The starting design is a minibinder of 64 residues, three helices joined by loops, and it sits against a mostly helical patch of the enamine deaminase RidA from Chloroflexota. RidA proteins clear reactive enamine and imine intermediates from metabolism. Every structure and every binding outcome described here is a computed prediction, plausible perhaps, but not a measurement.

Target, RidA: MAIERSNPSALANPPGYSHVVKDGTTIYVAGQLARNNKGETVGEGNFAAQAEQVFKNVQAALESVGSDMHHIMKMNVFMTHREDIPEYRVIKSKFVPDNDLPVSTLILCSGLADPVFRIEVEVIATIA
Starting binder: NEEEISGILKEMSMDSIRLVIASGSYALRDAAEGKTDLSEAKKEHIALIVYNAKQVLAEKEANQ

Predicted structure:
């Protein structure tokens, strides 16, 4: 049984967790926030910019281990503002193909790790 | 911008577009009823999304 843990250079250094865990053909991506690879907040006060960065981070994590946005099995979405949902649906479609939709959960929560963040996405995927 | 939004919507399924319309319409209704305090810029942005989604849906329905 070989579990592979990695932190792709395209993502910021994670404090106290791994960005990616691969167990055979199954890939787990930690919840991604609107941070670039330098750890800087992207899109403060701008939901679209945050969502785009979050999905770019998911894409980079998957591609680093031989997967891609077509191979997501489960997507968990955590958002803090209901009024962002229509724009979330539009932005998501740029990254998650409508013809290979994952199972999905979307939850509105009272906050994320830093109050500046409006969206966090974690995924479980299979290798391509 | 509106061109980018429209382009994305054209690649979406009709069911996905209907969800955009529904969620956007509910957000605008809640703001109009005072249940949420949205800036004018945010309301205009949501309205732009809903408008373009309706236009794209109508085009797809016409081409069935």
């Amino acid at each position: 049984m070989a579990i592979e843990r990695s932190n792709p250079s395209a993502l910021a250094n994670p404090p106290g967790y791994s960005h990616v865990v691969k167990d055979g053909t199954t890939i787990y991506v930690a919840g991604q926030l609107a941070r670039n690879n330098k750890g800087e907040t992207v899109g403060e006060g701008n939901f679209a910019a945050q969502a785009e960065q979050v999905f770019k981070n998911v894409q980079a994590a998957l591609e680093s281990v031989g997967s891609d946005m077509h191979h997501i099995m489960k997507m968990n979405v955590f958002m803090t503002h209901r009024e962002d949902i229509p724009e979330y649906r539009v932005i998501k479609s740029k990254f998650v193909p409508d013809n290979d939709l994952p199972v999905s959960t979307l939850i509105l929560c009272s906050g994320l790790a830093d109050p500046v963040f409006r969206i966090e996405v974690e995924v479980i995927a299979t290798i391509a | 911008n509106e061109e980018e939004i429209s382009g994305i919507l054209k690649e979406m399924s009709m069911d996905s577009i209907r969800l955009v319309i529904a969620s956007g319409s509910y957000a605008l209704r809640d703001a109009a009823e005072g249940k949420t305090d949205l800036s004018e810029a945010k309301k205009e942005h949501i309205a732009l999304i809903v408008y373009n989604a309706k236009q794209v849906l109508a085009e797809k329905e016409a081409n069935q």

The patch is rich in charge. The target offers acids at Glu52, Glu83, Asp84, Glu87 and Asp98, bases at Arg82, Arg89, Lys94 and Arg118, and a few greasier spots at Ile85, Pro86 and Val90. The binder's first helix brings Glu4 to the target's Lys94 and Ile8 to its Val90. The loop after it places Met12 and Ser13 near the target's Ser93 and Asp98. Helix 2 runs Leu19, Val20, Ser23 and Ala27 along the stretch from Arg89 back to Glu83, and helix 3 adds Lys42, His45 and Ile49 beside Asp84 and Glu87. Each design below mutates the best design so far, and its mutations are kept only if the prediction improves.

The first design combines Glu4 to Arg with Ser23 to Tyr. Glu4, on helix 1, forms a salt bridge with the target's Lys94 but sits near its like-charged Glu52; Ser23, on helix 2, rests on the target's Ile85 and Pro86. The new design is less likely to bind, by the model, so neither mutation is kept. Arg4 simply swaps partners, pairing with Glu52 and crowding Lys94. Tyr23 reaches Arg89 as well, while Val20 loses its contact there. Tyr's bulk may be what disturbs this neighbor.

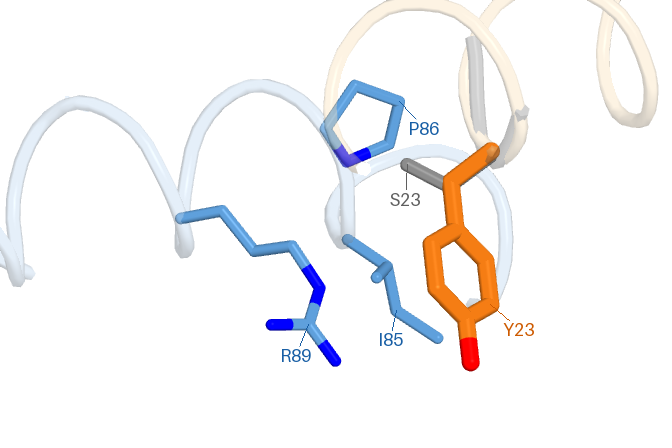
Ser23 to Tyr beside the target's Ile85, Pro86 and Arg89, with the old side chain in gray, the new one in orange and the target's residues in blue. Each close-up shows one of several predicted models, with close polar atoms joined by dashes; the discussion ignores those that don't recur across predictions.

Next come Leu9 to Ala and Leu38 to Ala. Leu9, on helix 1, only grazes the target's Val90, and Leu38, in the loop before helix 3, lies against its Glu83. This pair underperforms in silico, and the best design so far stands. Ala9 has no steady contact with the target, while Ala38 still meets Glu83 and Ile46 gains contacts with Glu83 and Pro86. Those gains don't make up the difference, perhaps because both mutations give up greasy surface.

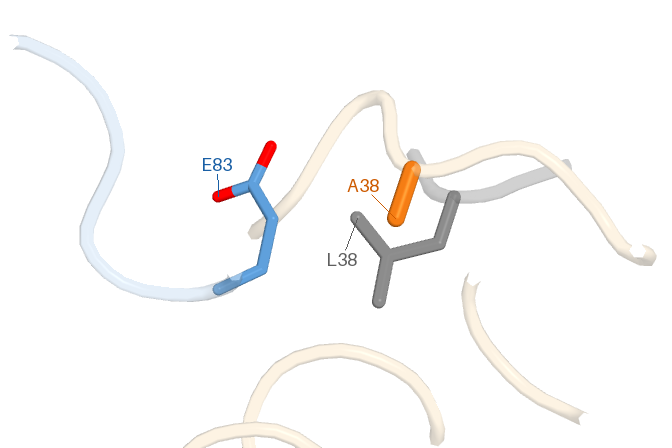
Leu38 to Ala, next to the target's Glu83.

The third design pairs Met12 to Ile with Ala27 to Pro. Met12 touches the target's Ser93 from its loop; Ala27 faces Glu83 from the middle of helix 2. The modelled interaction gets weaker, and both mutations are dropped. Ile12 shifts to Asp98, Pro27 still touches Glu83, and helix 3 even gains contacts through Ile46 and Ile49. The contacts therefore don't explain the drop; one possibility is that proline, a poor fit inside a helix, strains helix 2.

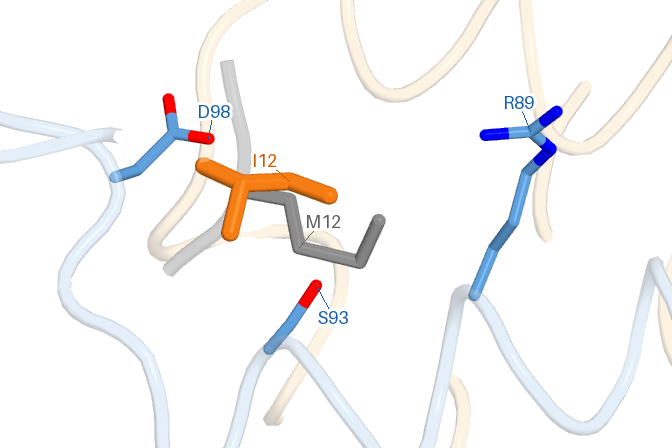
Met12 to Ile near the target's Arg89, Ser93 and Asp98.

Four mutations now arrive together: Leu19 to Gln, Val20 to Phe, Ser23 to Val and Ile46 to Phe. In the best design so far, Leu19 lies along the target's Arg89, Val20 covers Arg89 and Val90, Ser23 meets Ile85 and Pro86, and Ile46 makes only slight contact with Glu83 and Pro86. The combination is far less likely to bind, by the model, and is set aside. The binder no longer has a reliable predicted placement, so there are no new contacts to read. Two added Phe rings may be too bulky for this surface, though the four changes can't be separated.

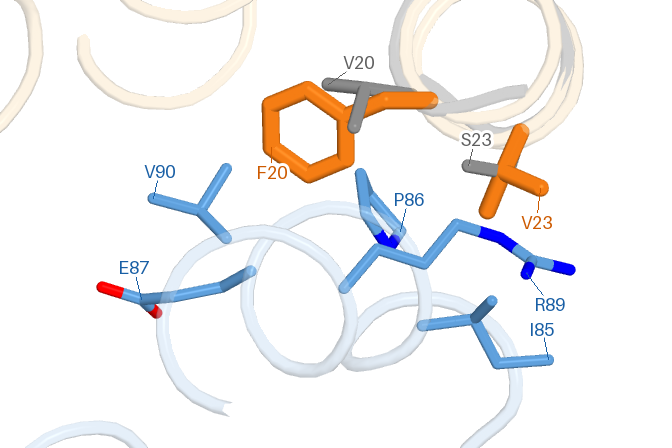
Val20 to Phe and Ser23 to Val, laid onto the earlier design's pose beside the target's Ile85, Pro86, Glu87, Arg89 and Val90.

A smaller change at the same position follows, Val20 to Leu, along with Ala27 to His. Val20 still covers the target's Arg89 and Val90, and Ala27 its Glu83. Again the design falls far behind in silico, and Val20 and Ala27 stay. The model can't place this binder dependably either. Both new side chains are larger than the old, so crowding along helix 2 is a reasonable suspicion.

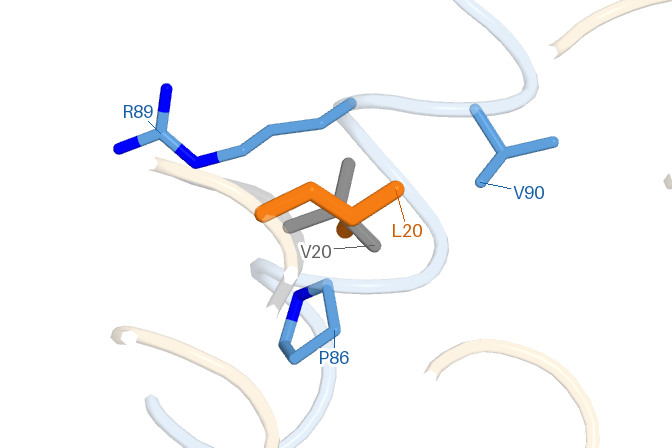
Val20 to Leu facing the target's Pro86, Arg89 and Val90.

The next design puts charge in two greasy positions, with Ile8 to Glu on helix 1 and Ile49 to Arg on helix 3. Ile8 rests on the target's Val90 and Lys94, Ile49 on its Glu87. The modelled interaction becomes much weaker, and neither mutation is carried forward. Although each new charge has an opposite charge nearby on the target, no trustworthy arrangement emerges. The likely cost is the loss of greasy contact, especially at Val90.

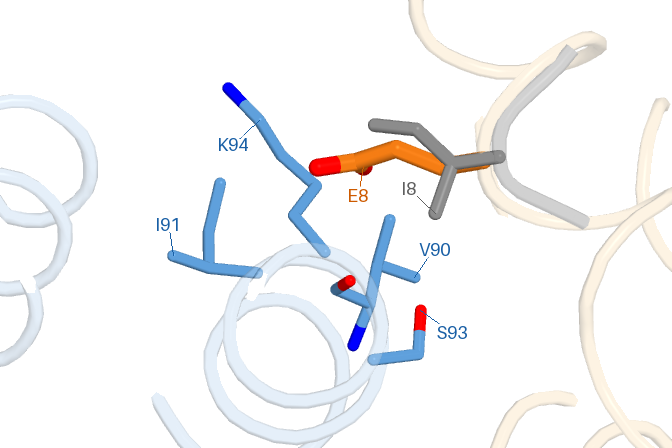
Ile8 to Glu, laid onto the earlier design's pose near the target's Val90, Ile91, Ser93 and Lys94.

Ser23 to Asp is then tried with His45 to Phe. Ser23 touches the target's Ile85 and Pro86, while His45, on helix 3, hydrogen-bonds to Glu87 and lies against it. This design underperforms in silico, so Ser23 and His45 remain. Asp23 does gain a salt bridge with Arg89, and Tyr26 now meets Arg82. Phe45 still touches Glu87 but can't hydrogen-bond through its side chain, and that loss may outweigh the gains.

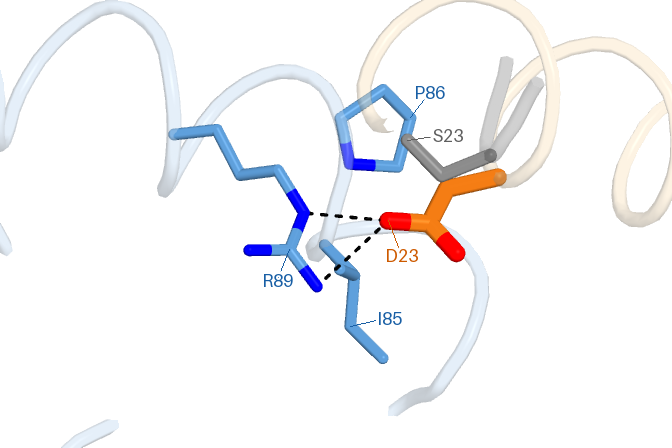
Ser23 to Asp alongside the target's Ile85, Pro86 and Arg89.

Gly24 to Arg and Ile49 to Phe make up the following design. Gly24, on helix 2, just brushes the target's Pro86; Ile49 lies against Glu87. By the model, the pair is much less likely to bind, and both mutations are discarded. No dependable placement survives. Replacing glycine, which has no side chain, with long, charged Arg may push the surfaces apart, but Phe49 could share the blame.

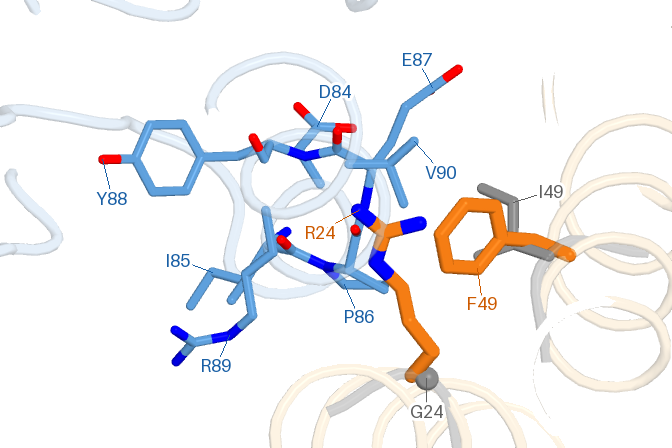
Gly24 to Arg and Ile49 to Phe, laid onto the earlier design's pose by the target's Asp84 to Val90.

Another set of four changes Met12 to Ile, Leu38 to Asn, Ile46 to Leu and Ile49 to Tyr. The old residues touch the target's Ser93, its Glu83, Glu83 and Pro86 (lightly), and Glu87, in that order. The result is a steep predicted loss, and the best design so far is unchanged. Here too the binding pose becomes unreliable. Polar Asn at 38 and a bulky ring at 49 both depart from compact, greasy side chains, but nothing here shows which mutation matters most.

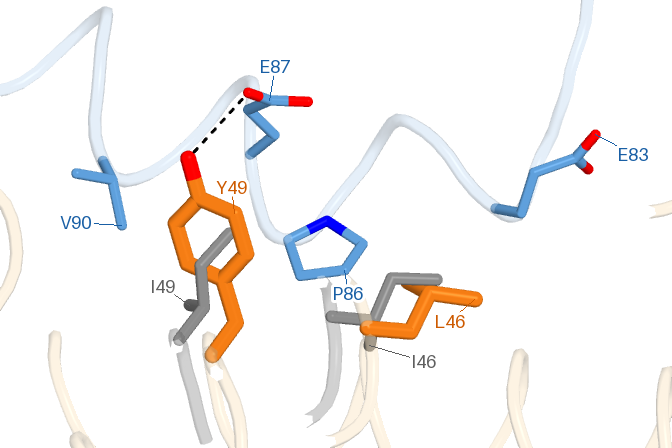
Ile49 to Tyr and Ile46 to Leu around the target's Glu83, Pro86, Glu87 and Val90.

Two conservative mutations follow, Ile8 to Leu and Ser13 to Thr. Ile8 covers the target's Val90 and Lys94. Ser13 hydrogen-bonds to Asp98 through both its backbone and its side chain. This design outperforms its parent in silico, and Leu8 and Thr13 are carried forward. Leu8 keeps both of the old contacts, and Thr13 keeps its hydrogen bonds while also lying against Asp98. The extra methyl group of Thr may help, though Leu8 could contribute as much.

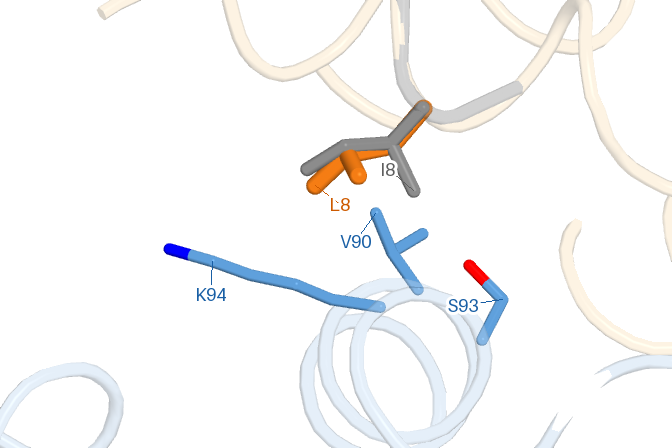
Ile8 to Leu against the target's Val90, Ser93 and Lys94.

On this new background come Leu19 to Gln and Ser23 to Asp. Leu19 lies along the target's Arg89, and Ser23 meets Ile85 and Pro86. The prediction is essentially level, so the mutations aren't adopted. Gln19 still rests on Arg89, Asp23 adds a salt bridge to that same Arg89, and Leu9 settles on Val90. The contacts look richer, and they don't explain why the design gains nothing.

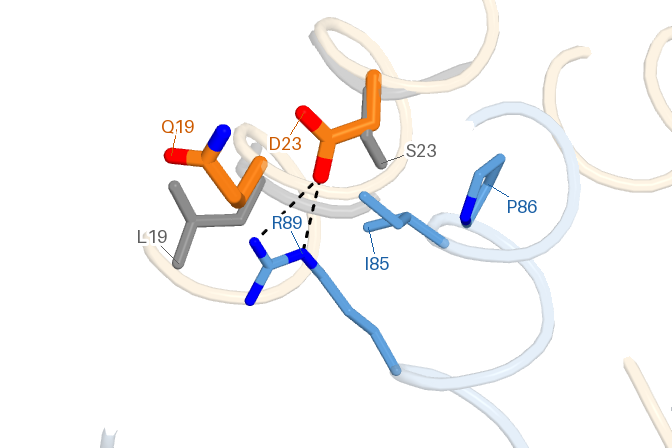
Ser23 to Asp and Leu19 to Gln near the target's Ile85, Pro86 and Arg89.

The next design mutates Thr13 to Asp, Leu38 to Lys, Lys42 to Glu and Ile49 to Tyr. Thr13 holds the target's Asp98, Leu38 touches Glu83, Lys42 lies against Glu83 and forms a salt bridge with Asp84, and Ile49 rests on Glu87. It is far less likely to bind, by the model, and all four are rejected. The predicted placement is lost. Charge offers a likely reason, since Asp13 and Glu42 would both bring negative charge to acidic parts of the target.

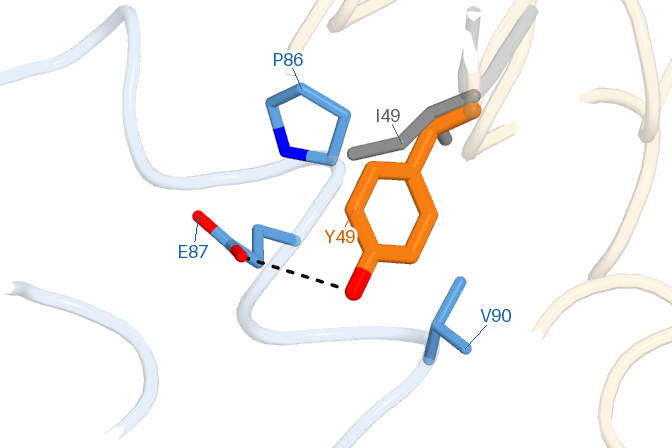
Ile49 to Tyr by the target's Pro86, Glu87 and Val90.

Ser6 to Lys, Leu19 to Gln, Asp30 to Glu and Leu48 to Met are then combined. Only Leu19 has a steady contact with the target, at Arg89; the other three have none. The modelled interaction gets stronger, and all four mutations join the best design so far. Gln19 now hydrogen-bonds to Arg89 as well as lying against it, Glu30 comes just within reach of Arg82, and Tyr26 settles on Arg82. Lys6 and Met48 still have no steady contact. Polar Gln suits charged Arg89, but the gain belongs to the set.

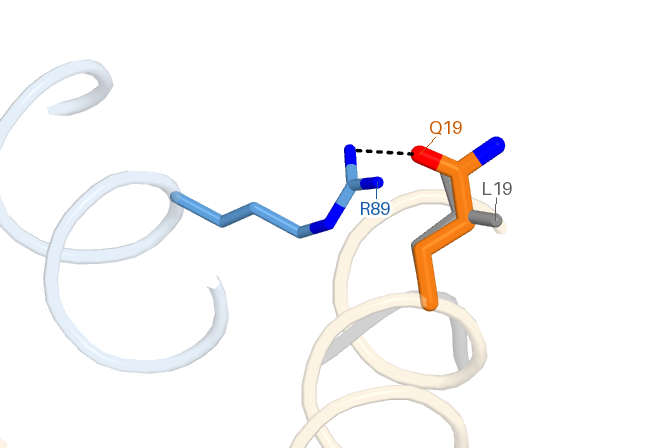
Leu19 to Gln at the target's Arg89.

Leu38 to Ile and Ile46 to Val reshape the edge near the target's Glu83. Leu38 lies against that residue, and Ile46 only skims it and Pro86. The design is more likely to bind, by the model, so Ile38 and Val46 are kept. Ile38 holds the Glu83 contact and Val46 now makes a steady one. Glu30 also forms a salt bridge with Arg82, though Lys42 comes near like-charged Arg118. The slimmer Val may let this edge settle, but the two mutations aren't separated.

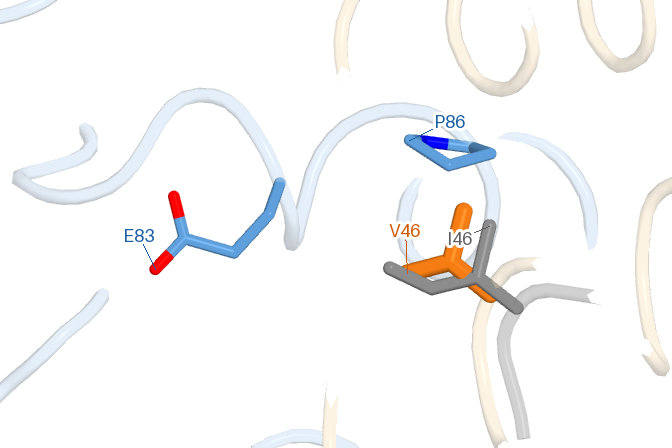
Ile46 to Val next to the target's Glu83 and Pro86.

Glu4 is revisited as Gln, together with Val20 to Ile. Glu4 still pairs with the target's Lys94 near Glu52, and Val20 now covers Pro86, Arg89 and Val90. The predicted loss is large, and both old residues stay. Ile20 keeps all three of Val20's contacts, whereas Gln4 has no steady contact. On Val90, Ile5 takes over from Leu9. Neutral Gln can't form the salt bridge with Lys94, which is a plausible cause, though Ile20 isn't ruled out.

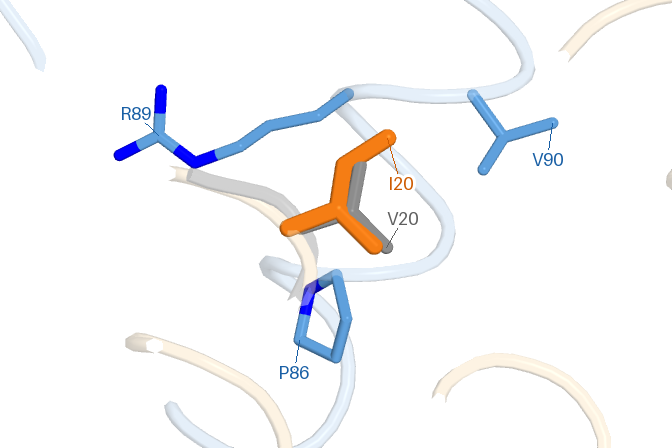
Val20 to Ile over the target's Pro86, Arg89 and Val90.

Val20 to Ala comes with Ile38 to Met. Val20 covers the target's Pro86, Arg89 and Val90; Ile38 lies on Glu83. This design underperforms in silico, and neither mutation is retained. Met38 keeps its contact, but Ala20 touches only Arg89. The smaller side chain probably leaves Pro86 and Val90 less well covered.

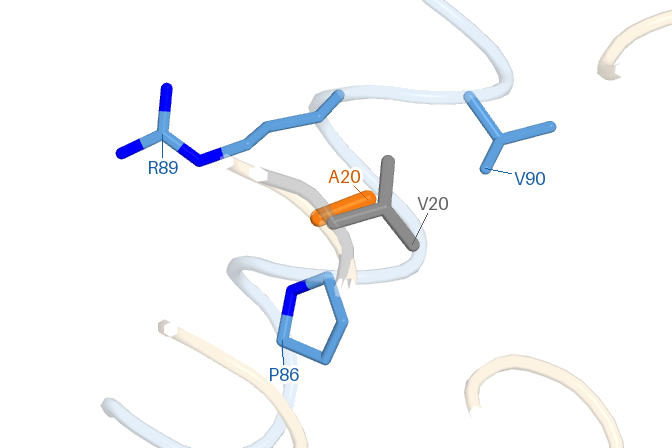
Val20 to Ala before the target's Pro86, Arg89 and Val90.

Ser23 to Val and Lys42 to Glu form the next pair. Ser23 touches the target's Ile85. Lys42 lies against Glu83, forms a salt bridge with Asp84 and sits near like-charged Arg118. The model predicts far weaker binding, and the pair is dropped. Val23 touches Pro86 as well as Ile85, but Ala27 loses Glu83. Glu42 gains a salt bridge with Arg118, yet it gives up the one with Asp84 and now faces like-charged Glu83, a probable source of the loss.

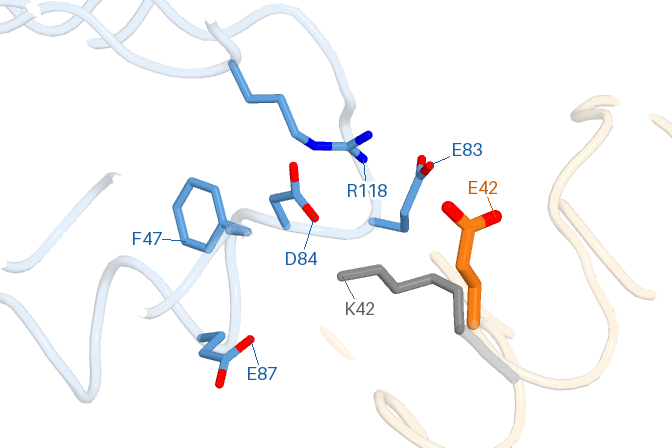
Lys42 to Glu amid the target's Phe47, Glu83, Asp84, Glu87 and Arg118.

One more design joins Glu4 to Asp, Met12 to Leu, Ser23 to Asn and Ala27 to Phe. The old residues meet, in turn, the target's Lys94 (with Glu52 close by), Val90 and Ser93, Ile85, and Glu83. It falls far behind in silico, and the best design so far is left as it was. Asp4 has no steady contact, and Leu12 trades Val90 for Asp98. Asn23 gains Pro86 and a hydrogen bond to Arg89, while Phe27 stays on Glu83. Elsewhere, Glu30 loses its salt bridge with Arg82 and Ile38 its contact with Glu83. Asp has the charge of Glu but is shorter, which may explain the lost pairing with Lys94.

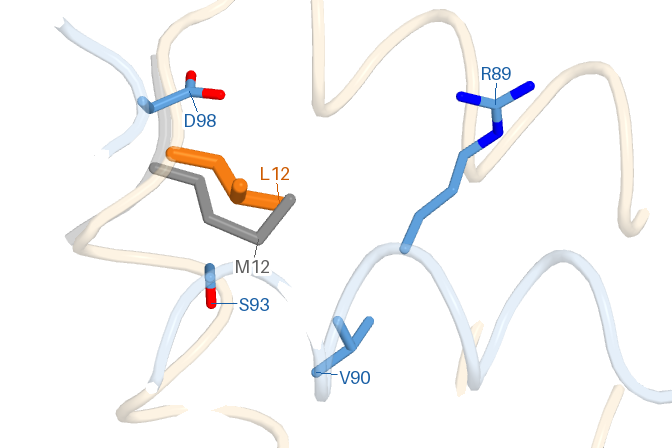
Met12 to Leu near the target's Arg89, Val90, Ser93 and Asp98.

The best design overall is therefore the one that added Ile38 and Val46. It also carries Lys6, Leu8, Thr13, Gln19, Glu30 and Met48, and its predicted binding is far better than that of the starting design.

Final binder: NEEEIKGLLKEMTMDSIRQVIASGSYALREAAEGKTDISEAKKEHVAMIVYNAKQVLAEKEANQ

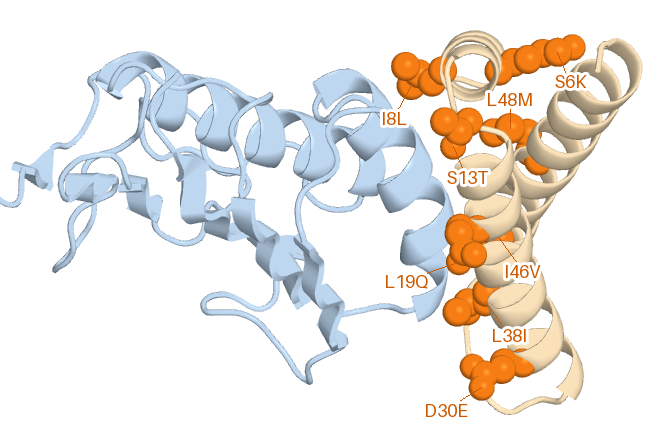
The whole final complex, with the target in pale blue, the binder in pale orange and the side chains that differ from the start as orange spheres.

What this target wants, as far as the predictions go, is a binder that matches its charges and keeps its greasy contacts compact. At position 4 they favor Glu, which pairs with the target's Lys94; Arg, Gln and Asp all lose that pairing, and every design carrying them does worse. At 42 they favor Lys, opposite the target's Glu83 and Asp84, and both designs with Glu there fall far behind. Thr at 13 suits Asp98, while Asp there appears only in a failing set of four.

Position 8 favors a greasy residue over Val90, with Leu in the best design and Glu in a much weaker one. Val at 20 looks closely matched to Pro86, Arg89 and Val90, as Ala, Leu, Ile and Phe all appear in weaker designs. Ile at 49 is similar: Arg, Phe and Tyr each come with a large predicted loss. Near Glu83, Ile38 and Val46 do best together, and Ala27 is better left small, since Pro, His and Phe all accompany losses. Met12 and His45 are also best left alone on this evidence.

Around Arg89 the lesson is subtler. Gln19 is part of a gain, a tie and a large loss, so it is tolerated rather than proven. Ser23 outlasts Tyr, Val, Asp and Asn, even though several of them add contacts, so an extra contact isn't by itself a reason to expect tighter binding. Most of these mutations were tested in company, so each preference is a lead to test alone, not a settled rule. The things to avoid are acids facing the target's acids, charge in place of grease at Val90, and extra bulk along the middle of helix 2.